# Swapping Side Chains on a Two-Helix Binder for a MerR-Type Domain

Target, an HTH merR-type domain-containing protein from Alphaproteobacteria (possibly one domain of it): MSEISSYYTISNVSKKLKVPTHVLRFWEKKFNFIKPKKNQTGRRYYSNQDIVNLEIIKDLLHNKGYTIAGAIKHMKNNDQLDNKNEIDHLNVSNEALVKKIEETSDLILIAKNILKKY

Starting binder, a 66-residue minibinder: MNKEEIDEIIESYDKELEYAREYAKEKLEEKKKEGSNLTKKESKKILNKFRYVLEMYLDAIKEVIQ

Structure prediction before any mutation:
């Protein structure tokens, strides 16, 4: 069985996944099982398995609305625990959600303005 | 991190924020037309998209403060 062994630079992965390189580096910090090889100059090389894992991470965070902690647990096959201990109330008022979104957006703006000063 | 890198990070994270806003708007408009509320699970998914963006910004601040 031939292995089509390819290693991809962070730029290649960024283009393939449509994820900025800084976001990929952020994910590496949070998902410690993503460990690309580094060559003698420190350049990162991602394996096919790394790309598969990064695609899963993208789907969980971007499409499925997982928290970072939830996505880590999910990828470690600890997913059975995600279905318990949720509040049993089936409905949240749409107004309550909007208020929480506004509160979080306000914090995002504050954080953005702090970052802009550096 | 220099100012140019910071500007690129902000641009990237703002695109993710815009996605979260568009997603939330779409889902809330659907429920408004139906006269119903989102489920708790759906609401959590939406809110988590914003919390993810906040976490990214906080991480960037932590990196520049060090």
């Amino acid at each position: 069985m031939s292995e089509i062994s390819s290693y991809y630079t962070i730029s290649n992965v960024s283009k393939k996944l449509k994820v900025p390189t800084h976001v990929l580096r952020f994910w590496e910090k949070k998902f410690n099982f993503i460990k690309p090889k580094k060559n003698q100059t420190g350049r990162r090389y991602y394996s096919n398995q790394d790309i598969v894992n990064l695609e899963i991470i993208k789907d969980l965070l971007h499409n499925k609305g997982y928290t970072i902690a939830g996505a880590i647990k999910h990828m470690k096959n600890n997913d059975q625990l995600d279905n318990k201990n949720e509040i049993d109330h089936l409905n949240v008022s749409n107004e309550a959600l909007v208020k929480k979104i506004e509160e979080t957006s306000d914090l995002i703006l504050i954080a953005k303005n702090i970052l802009k000063k550096y | 991190m220099n100012k140019e890198e910071i500007d690129e990070i902000i641009e990237s994270y703002d695109k993710e924020l815009e996605y979260a806003r568009e997603y939330a708007k779409e889902k809330l408009e659907e429920k408004k037309k139906e006269g119903s509320n989102l489920t708790k699970k759906e609401s959590k998914k939406i809110l988590n998209k914003f919390r993810y963006v906040l976490e990214m910004y906080l991480d960037a601040i932590k990196e520049v403060i060090q």

MerR-type helix-turn-helix domains are best known for binding DNA. The site here combines a helix around target H22 to K29, loops around P20, G65 and N91, and a long helix from about N94 to K116. Much of that long helix offers a greasy surface (I101, I108, A111, I114, L115), with basic residues such as K100 and K112 nearby.

The binder is two helices joined by a loop. Helix 1 lies near target H22 and K112; helix 2 runs along the long target helix and also reaches F26 and K29. Binder D14 and D59 form salt bridges with target K112 and K29.

Every structure here, and every gain, loss or tie, is a computed estimate, not a measurement. Each step tests swaps on the running best, which changes only when a step beats it.

## Step 1: S43T

S43 sits on helix 2, against target L97. What does one extra methyl group do here?

Result: S43T is predicted to be neutral, and the running best stays. T43 keeps L97 and adds target V92. Elsewhere, binder Y13 loses its hydrogen bond to target H22. The small greasy gain may simply be too minor to matter, or be offset by that loss.

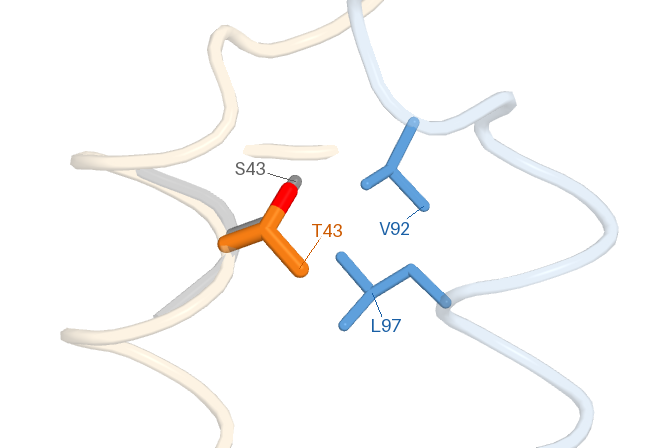
S43T on the binder, with target residues V92 and L97; old side chain gray, new one orange, target blue. Each close-up shows one of several predicted models, with close polar atoms joined by dashes; the description keeps to bonds found in a majority of the models.

## Step 2: E63A

E63 is near the end of helix 2, making only slight contact with target H22 and K29. Does the binder need this acid?

Result: Removing it makes no real difference in the prediction, so the running best stays. A63 has no steady contact with the target, but E63 had little to lose. That probably explains the tie, even though an acid near a lysine looks useful on paper.

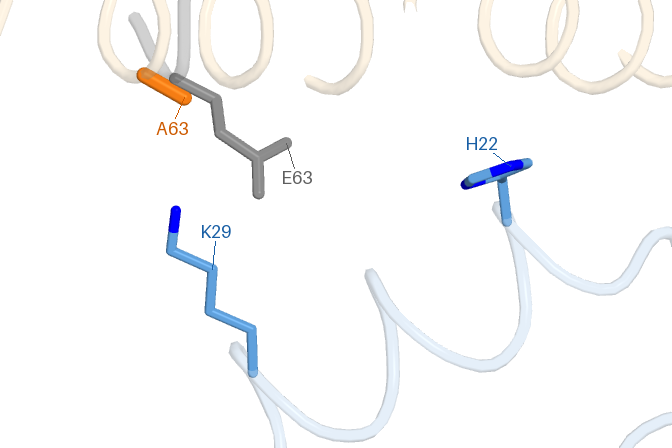
E63A on the binder, with target residues H22 and K29.

## Step 3: E55Y and E63A

E55 lies on helix 2 against target F26 and I68. Can an aromatic ring replace its charge, with E63A made alongside?

Result: The pair is predicted to be neutral, and the running best is unchanged. Y55 keeps I68 but gives up F26, while binder D59 gains a salt bridge with target K30. A bigger ring does not bring broader contact here, which may be why nothing is gained.

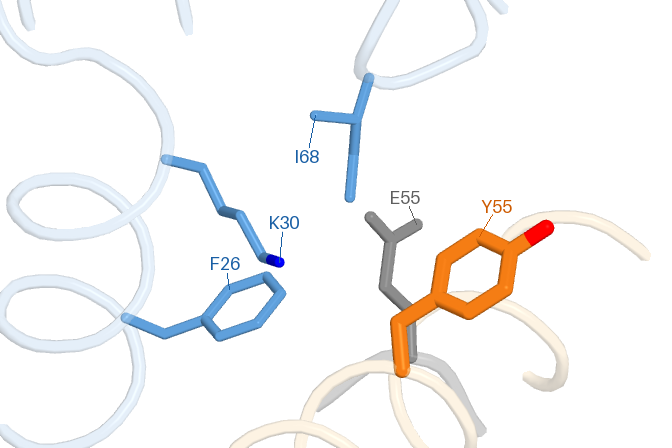
E55Y on the binder, with target residues F26, K30 and I68.

## Step 4: L47Y

L47 on helix 2 rests against target K100 and I101. Would tyrosine, both greasy and able to hydrogen-bond, do better?

Result: It comes out level in the prediction; the running best stays. Y47 gains packing and a hydrogen bond with target T104 but loses I101, and binder S43 loses L97. The likely reading is a trade of greasy contact for polar contact.

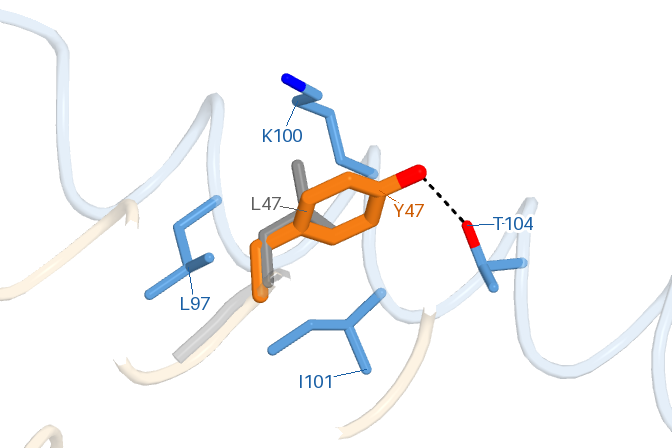
L47Y on the binder, with target residues L97, K100, I101 and T104.

## Step 5: T39D and N48M

T39 is in the loop, without steady target contact. N48, on helix 2, packs on target T67 and its side chain hydrogen-bonds to the backbone of G65. What if the first turns acidic and the second greasy?

Result: Together they are predicted to be neutral, so neither is carried forward. D39 still makes no steady contact. M48 keeps T67 but loses the bond to G65, a loss that other small shifts, such as binder K45 packing on G65, may offset.

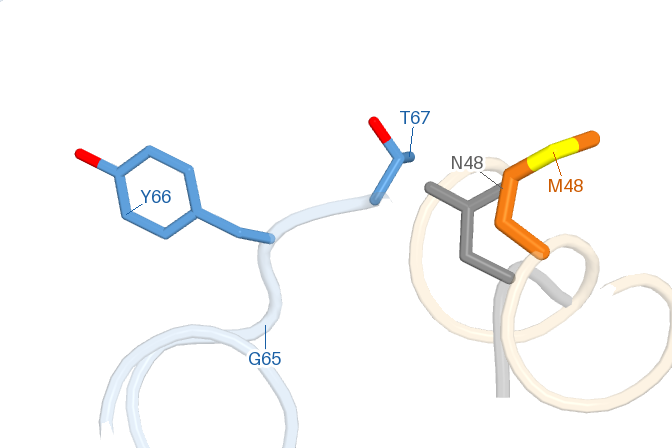
N48M on the binder, with target residues G65, Y66 and T67.

## Step 6: R51Y and Y57F

Both residues are on helix 2. R51 barely meets target T104; Y57 packs on I108, A111, K112 and L115. What happens when one gains a ring and the other sheds its hydroxyl?

Result: The pair is predicted to be beneficial and becomes the running best. Y51 now packs on T104, and F57 keeps I108, K112 and L115 while losing A111. Less polarity against a greasy surface is a plausible reason, but the two swaps cannot be separated.

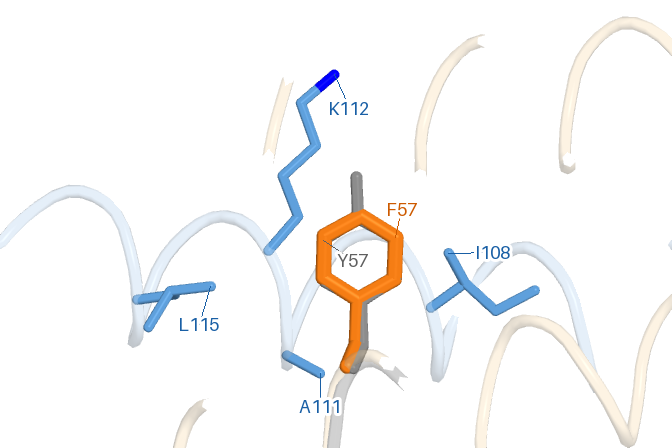
Y57F on the binder, with target residues I108, A111, K112 and L115.

## Step 7: I9L and L54K

I9, on helix 1, packs on target H22. L54, on helix 2, packs on L107 and I108. Can a reshaped greasy residue and a new lysine improve on them?

Result: This pair comes out ahead in the prediction and is carried forward. L9 still meets H22. K54 keeps its old neighbors and adds T104, perhaps because its long chain can be greasy along its length and charged at its tip. Credit stays shared.

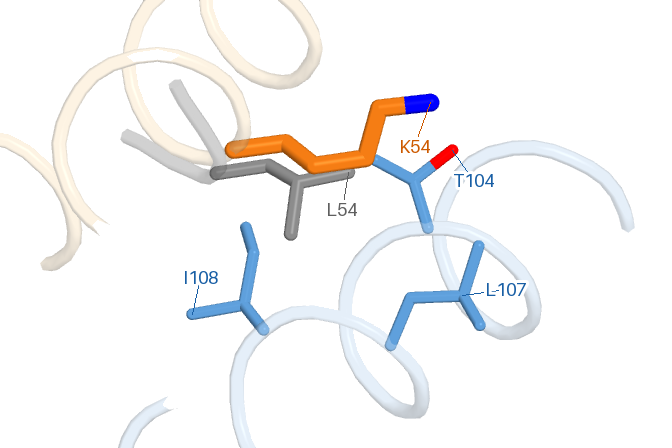
L54K on the binder, with target residues T104, L107 and I108.

## Step 8: A60T

A60 on helix 2 packs on target L115. Is there room for a slightly larger, polar side chain?

Result: A60T is predicted to bind much more weakly, and the running best stays. T60 still touches L115, so the trouble is not at that contact. Instead, helix 1 loses ground: S12 lets go of P20 and H22, and Y13 of V23. The added size may disturb how the binder settles.

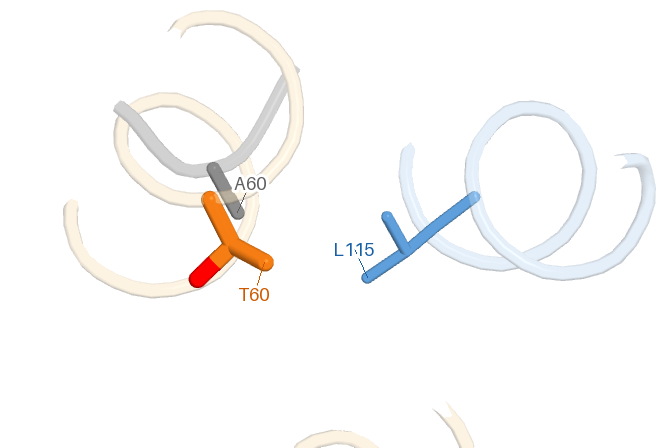
A60T on the binder, with target residue L115.

## Step 9: Y13I and L47Y

Y13 on helix 1 packs on target H22 and V23; L47 on helix 2 packs on L97 and K100. Can the tyrosine leave one helix while another arrives on the other?

Result: The pair is predicted to be strongly deleterious, so the running best holds. I13 loses V23, and Y47 loses L97. L47Y alone was neutral on the starting design, which casts suspicion on losing the ring at 13, though the background has changed since.

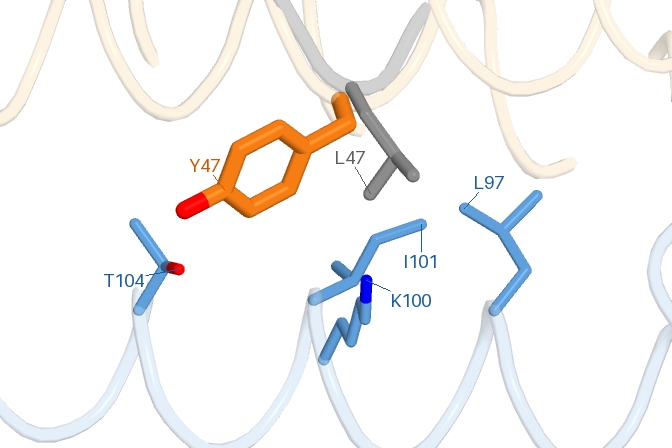
L47Y on the binder, with target residues L97, K100, I101 and T104.

## Step 10: S12F

S12 sits on helix 1 beside target P20 and H22. What does a large aromatic ring do in place of a small polar group?

Result: S12F is predicted to bind more tightly and becomes the running best. F12 packs on V19, P20 and H62, giving up H22, which binder M1 now meets. As the only swap, it earns the credit; a greasy ring probably suits this loop better than serine.

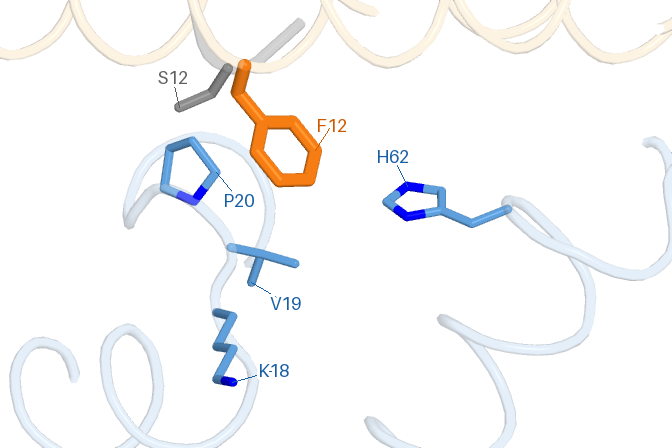
S12F on the binder, the old binder laid onto the new pose, with target residues K18, V19, P20 and H62.

## Step 11: E5K and I61L

E5 on helix 1 lies loosely near target T21 and R25. I61 on helix 2 packs on A111, I114 and L115. Do a reversed charge and a reshaped greasy side chain help?

Result: They come out far behind in the prediction, and the running best stays. K5 puts positive charge near the positive R25, and L61 loses L115. Either could contribute; the pair does not say which.

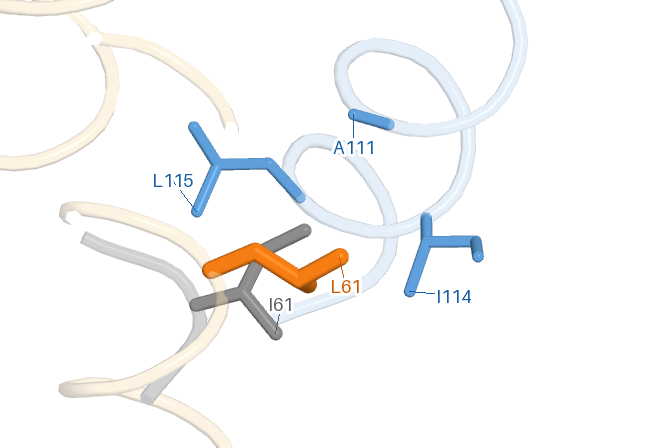
I61L on the binder, with target residues A111, I114 and L115.

## Step 12: Y13L and L17E

Both are on helix 1. Y13 packs on target V23 and H62 and hydrogen-bonds to H62; L17 packs on I108. What if the ring goes and an acid arrives?

Result: The pair is predicted to bind more weakly and is dropped. L13 has no steady target contact left. E17 gains a hydrogen bond to S105 but places charge against greasy I108. Losing the Y13 contacts is a likely factor, though not an isolated one.

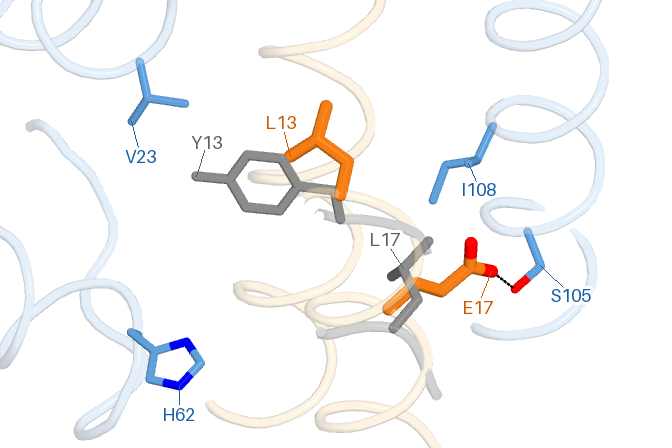
Y13L and L17E on the binder, with target residues V23, H62, S105 and I108.

## Step 13: L38F and Y52W

L38, in the loop, meets target V92 and N94 through its backbone. Y52, on helix 2, packs on L61, H62 and I68 and hydrogen-bonds to W27 and H62. Would larger aromatics grip better?

Result: The pair is predicted to be strongly deleterious; the running best stands. F38 adds packing on V92, N94 and L97, yet W52 loses the bonds to W27 and H62, gaining one to the backbone of L61. Lost polar partners may outweigh added bulk.

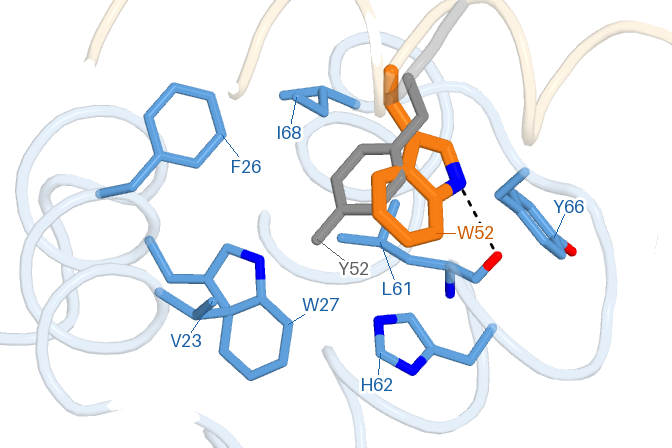
Y52W on the binder, with target residues V23, F26, W27, L61, H62, Y66 and I68.

## Step 14: Y51R and A60T

Y51 packs on target T104, and A60 on H22 and L115. Does threonine at 60 fare differently with arginine back at 51?

Result: No, the pair comes out far behind in the prediction, and the running best stays. R51 barely meets T104. T60 gains a hydrogen bond to H22 and still falls short, so a new bond does not rescue it. A60T alone was already strongly unfavorable, leaving Y51R's share unknown.

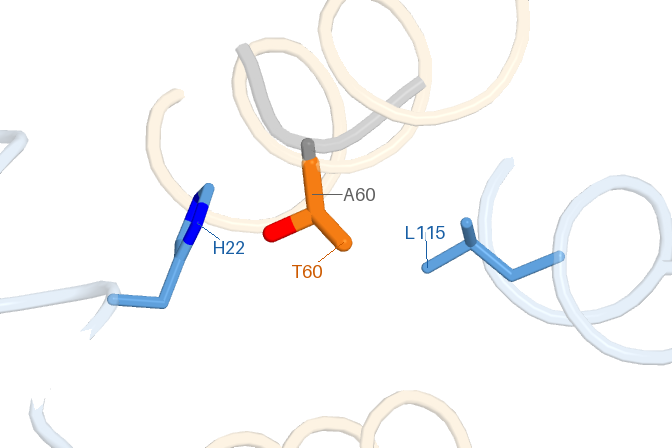
A60T on the binder, with target residues H22 and L115.

## Step 15: A60Y and E63Q

A60 is the same small helix 2 residue. E63 now has a hydrogen bond to target H22 and a salt bridge with R25. Can a large ring at 60 make up for losing the charge at 63?

Result: The pair is predicted to bind far more weakly and is not kept. Y60 adds a hydrogen bond to the backbone of H22 and V23, but Q63 loses both partners, and binder L9 loses P20 and H22. Bulk at 60 may be crowding helix 1.

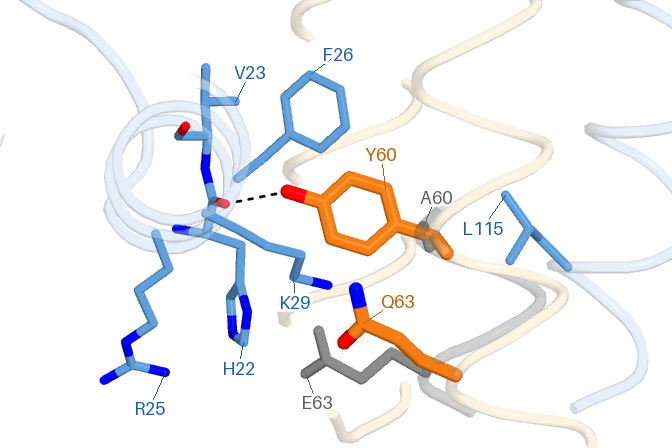
A60Y and E63Q on the binder, with target residues H22, V23, R25, F26, K29 and L115.

## Step 16: L28S and I61M

L28 on helix 1 packs on target N94; I61 on helix 2 packs on A111, I114 and L115. What follows from a small polar residue at one and a flexible greasy one at the other?

Result: The pair is predicted to be deleterious, so the running best remains. M61 keeps all its contacts. S28 barely meets N94, and the binder's S36 and N37 lose their hydrogen bonds there. Shrinking L28 may loosen that end, but the pairing leaves doubt.

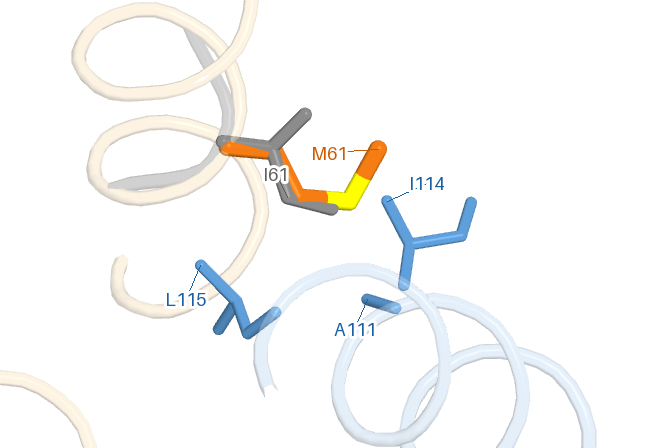
I61M on the binder, with target residues A111, I114 and L115.

## Step 17: L47W and M56T

L47 packs on target L97, K100 and I101; M56 packs on V23 and F26. Both are on helix 2. Can tryptophan pay for a smaller, more polar residue at 56?

Result: The pair comes out behind in the prediction, and the running best stays. W47 gains a hydrogen bond to T104 but loses L97 and I101, while T56 barely meets F26. Less greasy contact at both positions is the likely reason.

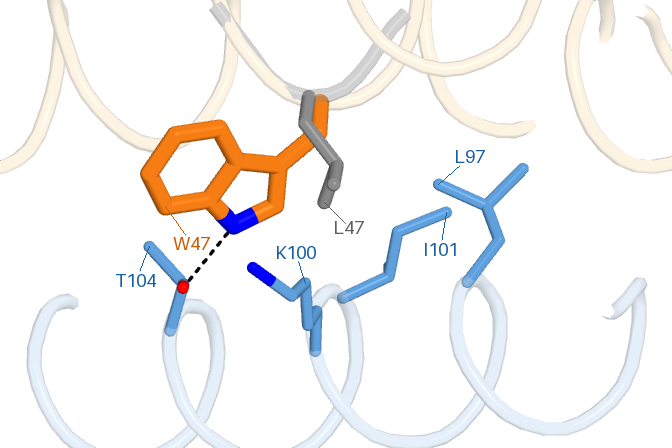
L47W on the binder, with target residues L97, K100, I101 and T104.

## Step 18: L9W

L9 on helix 1 packs on target P20 and H22. Does a much larger ring fill this spot better?

Result: L9W is predicted to bind more weakly, and the running best stays. W9 keeps H22 but loses P20. Nearby, M1 loses H22, E8 loses P20 and F12 loses V19. The ring is probably too large to share this space with F12.

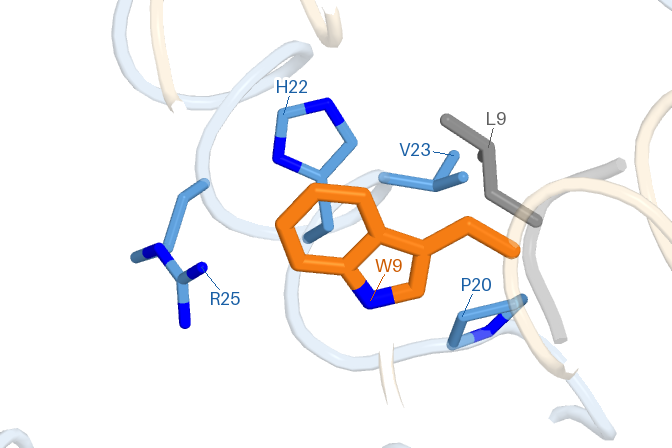
L9W on the binder, with target residues P20, H22, V23 and R25.

## The final design

The overall best carries I9L, S12F, R51Y, L54K and Y57F, and is predicted to bind far more tightly than the starting design.

Final binder: MNKEEIDELIEFYDKELEYAREYAKEKLEEKKKEGSNLTKKESKKILNKFYYVKEMFLDAIKEVIQ

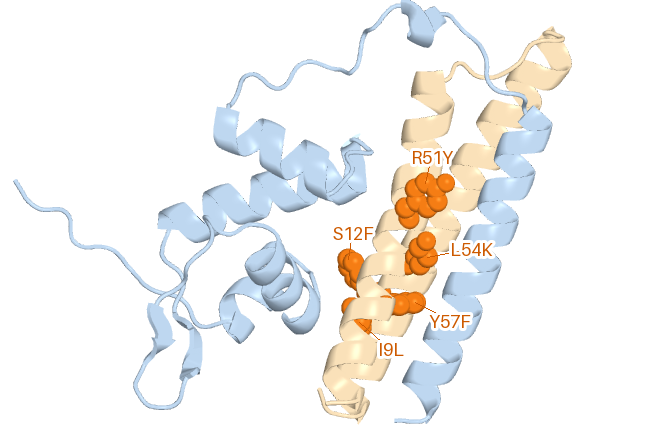
The whole final complex, target pale blue and binder pale orange, with the side chains that differ from the start as orange spheres.

## What this target wants from a binder

The predictions favor a greasy face on helix 2 against the long target helix. F57 and I61 cover I108 to L115, and L47 covers L97 to I101. Both replacements tried at 61 lose, but always with a partner swap, so keeping isoleucine is sensible rather than proven. At 47, tyrosine alone is neutral and larger rings bring no gain.

Position 60 should stay small. Every larger residue tried there is strongly unfavorable, and A60T shows it alone, even though new hydrogen bonds appear in some versions.

On helix 1, the predictions favor an aromatic at 12 against V19, P20 and H62, beside a mid-sized leucine at 9. Y13 looks worth keeping for V23 and H62, since both greasy replacements lose, though never alone.

Polar contacts need care. Y52's bonds to W27 and H62 seem valuable, but its one test is paired. D14 and D59 match basic K112 and K29, yet neither is tested. E63 is dispensable in the starting design; its later bonds to H22 and R25 are lost only alongside A60Y, so their worth stays open.

Avoid bulk at 60, tryptophan at 9 and, more tentatively, positive charge near R25 or a shrunken residue at 28.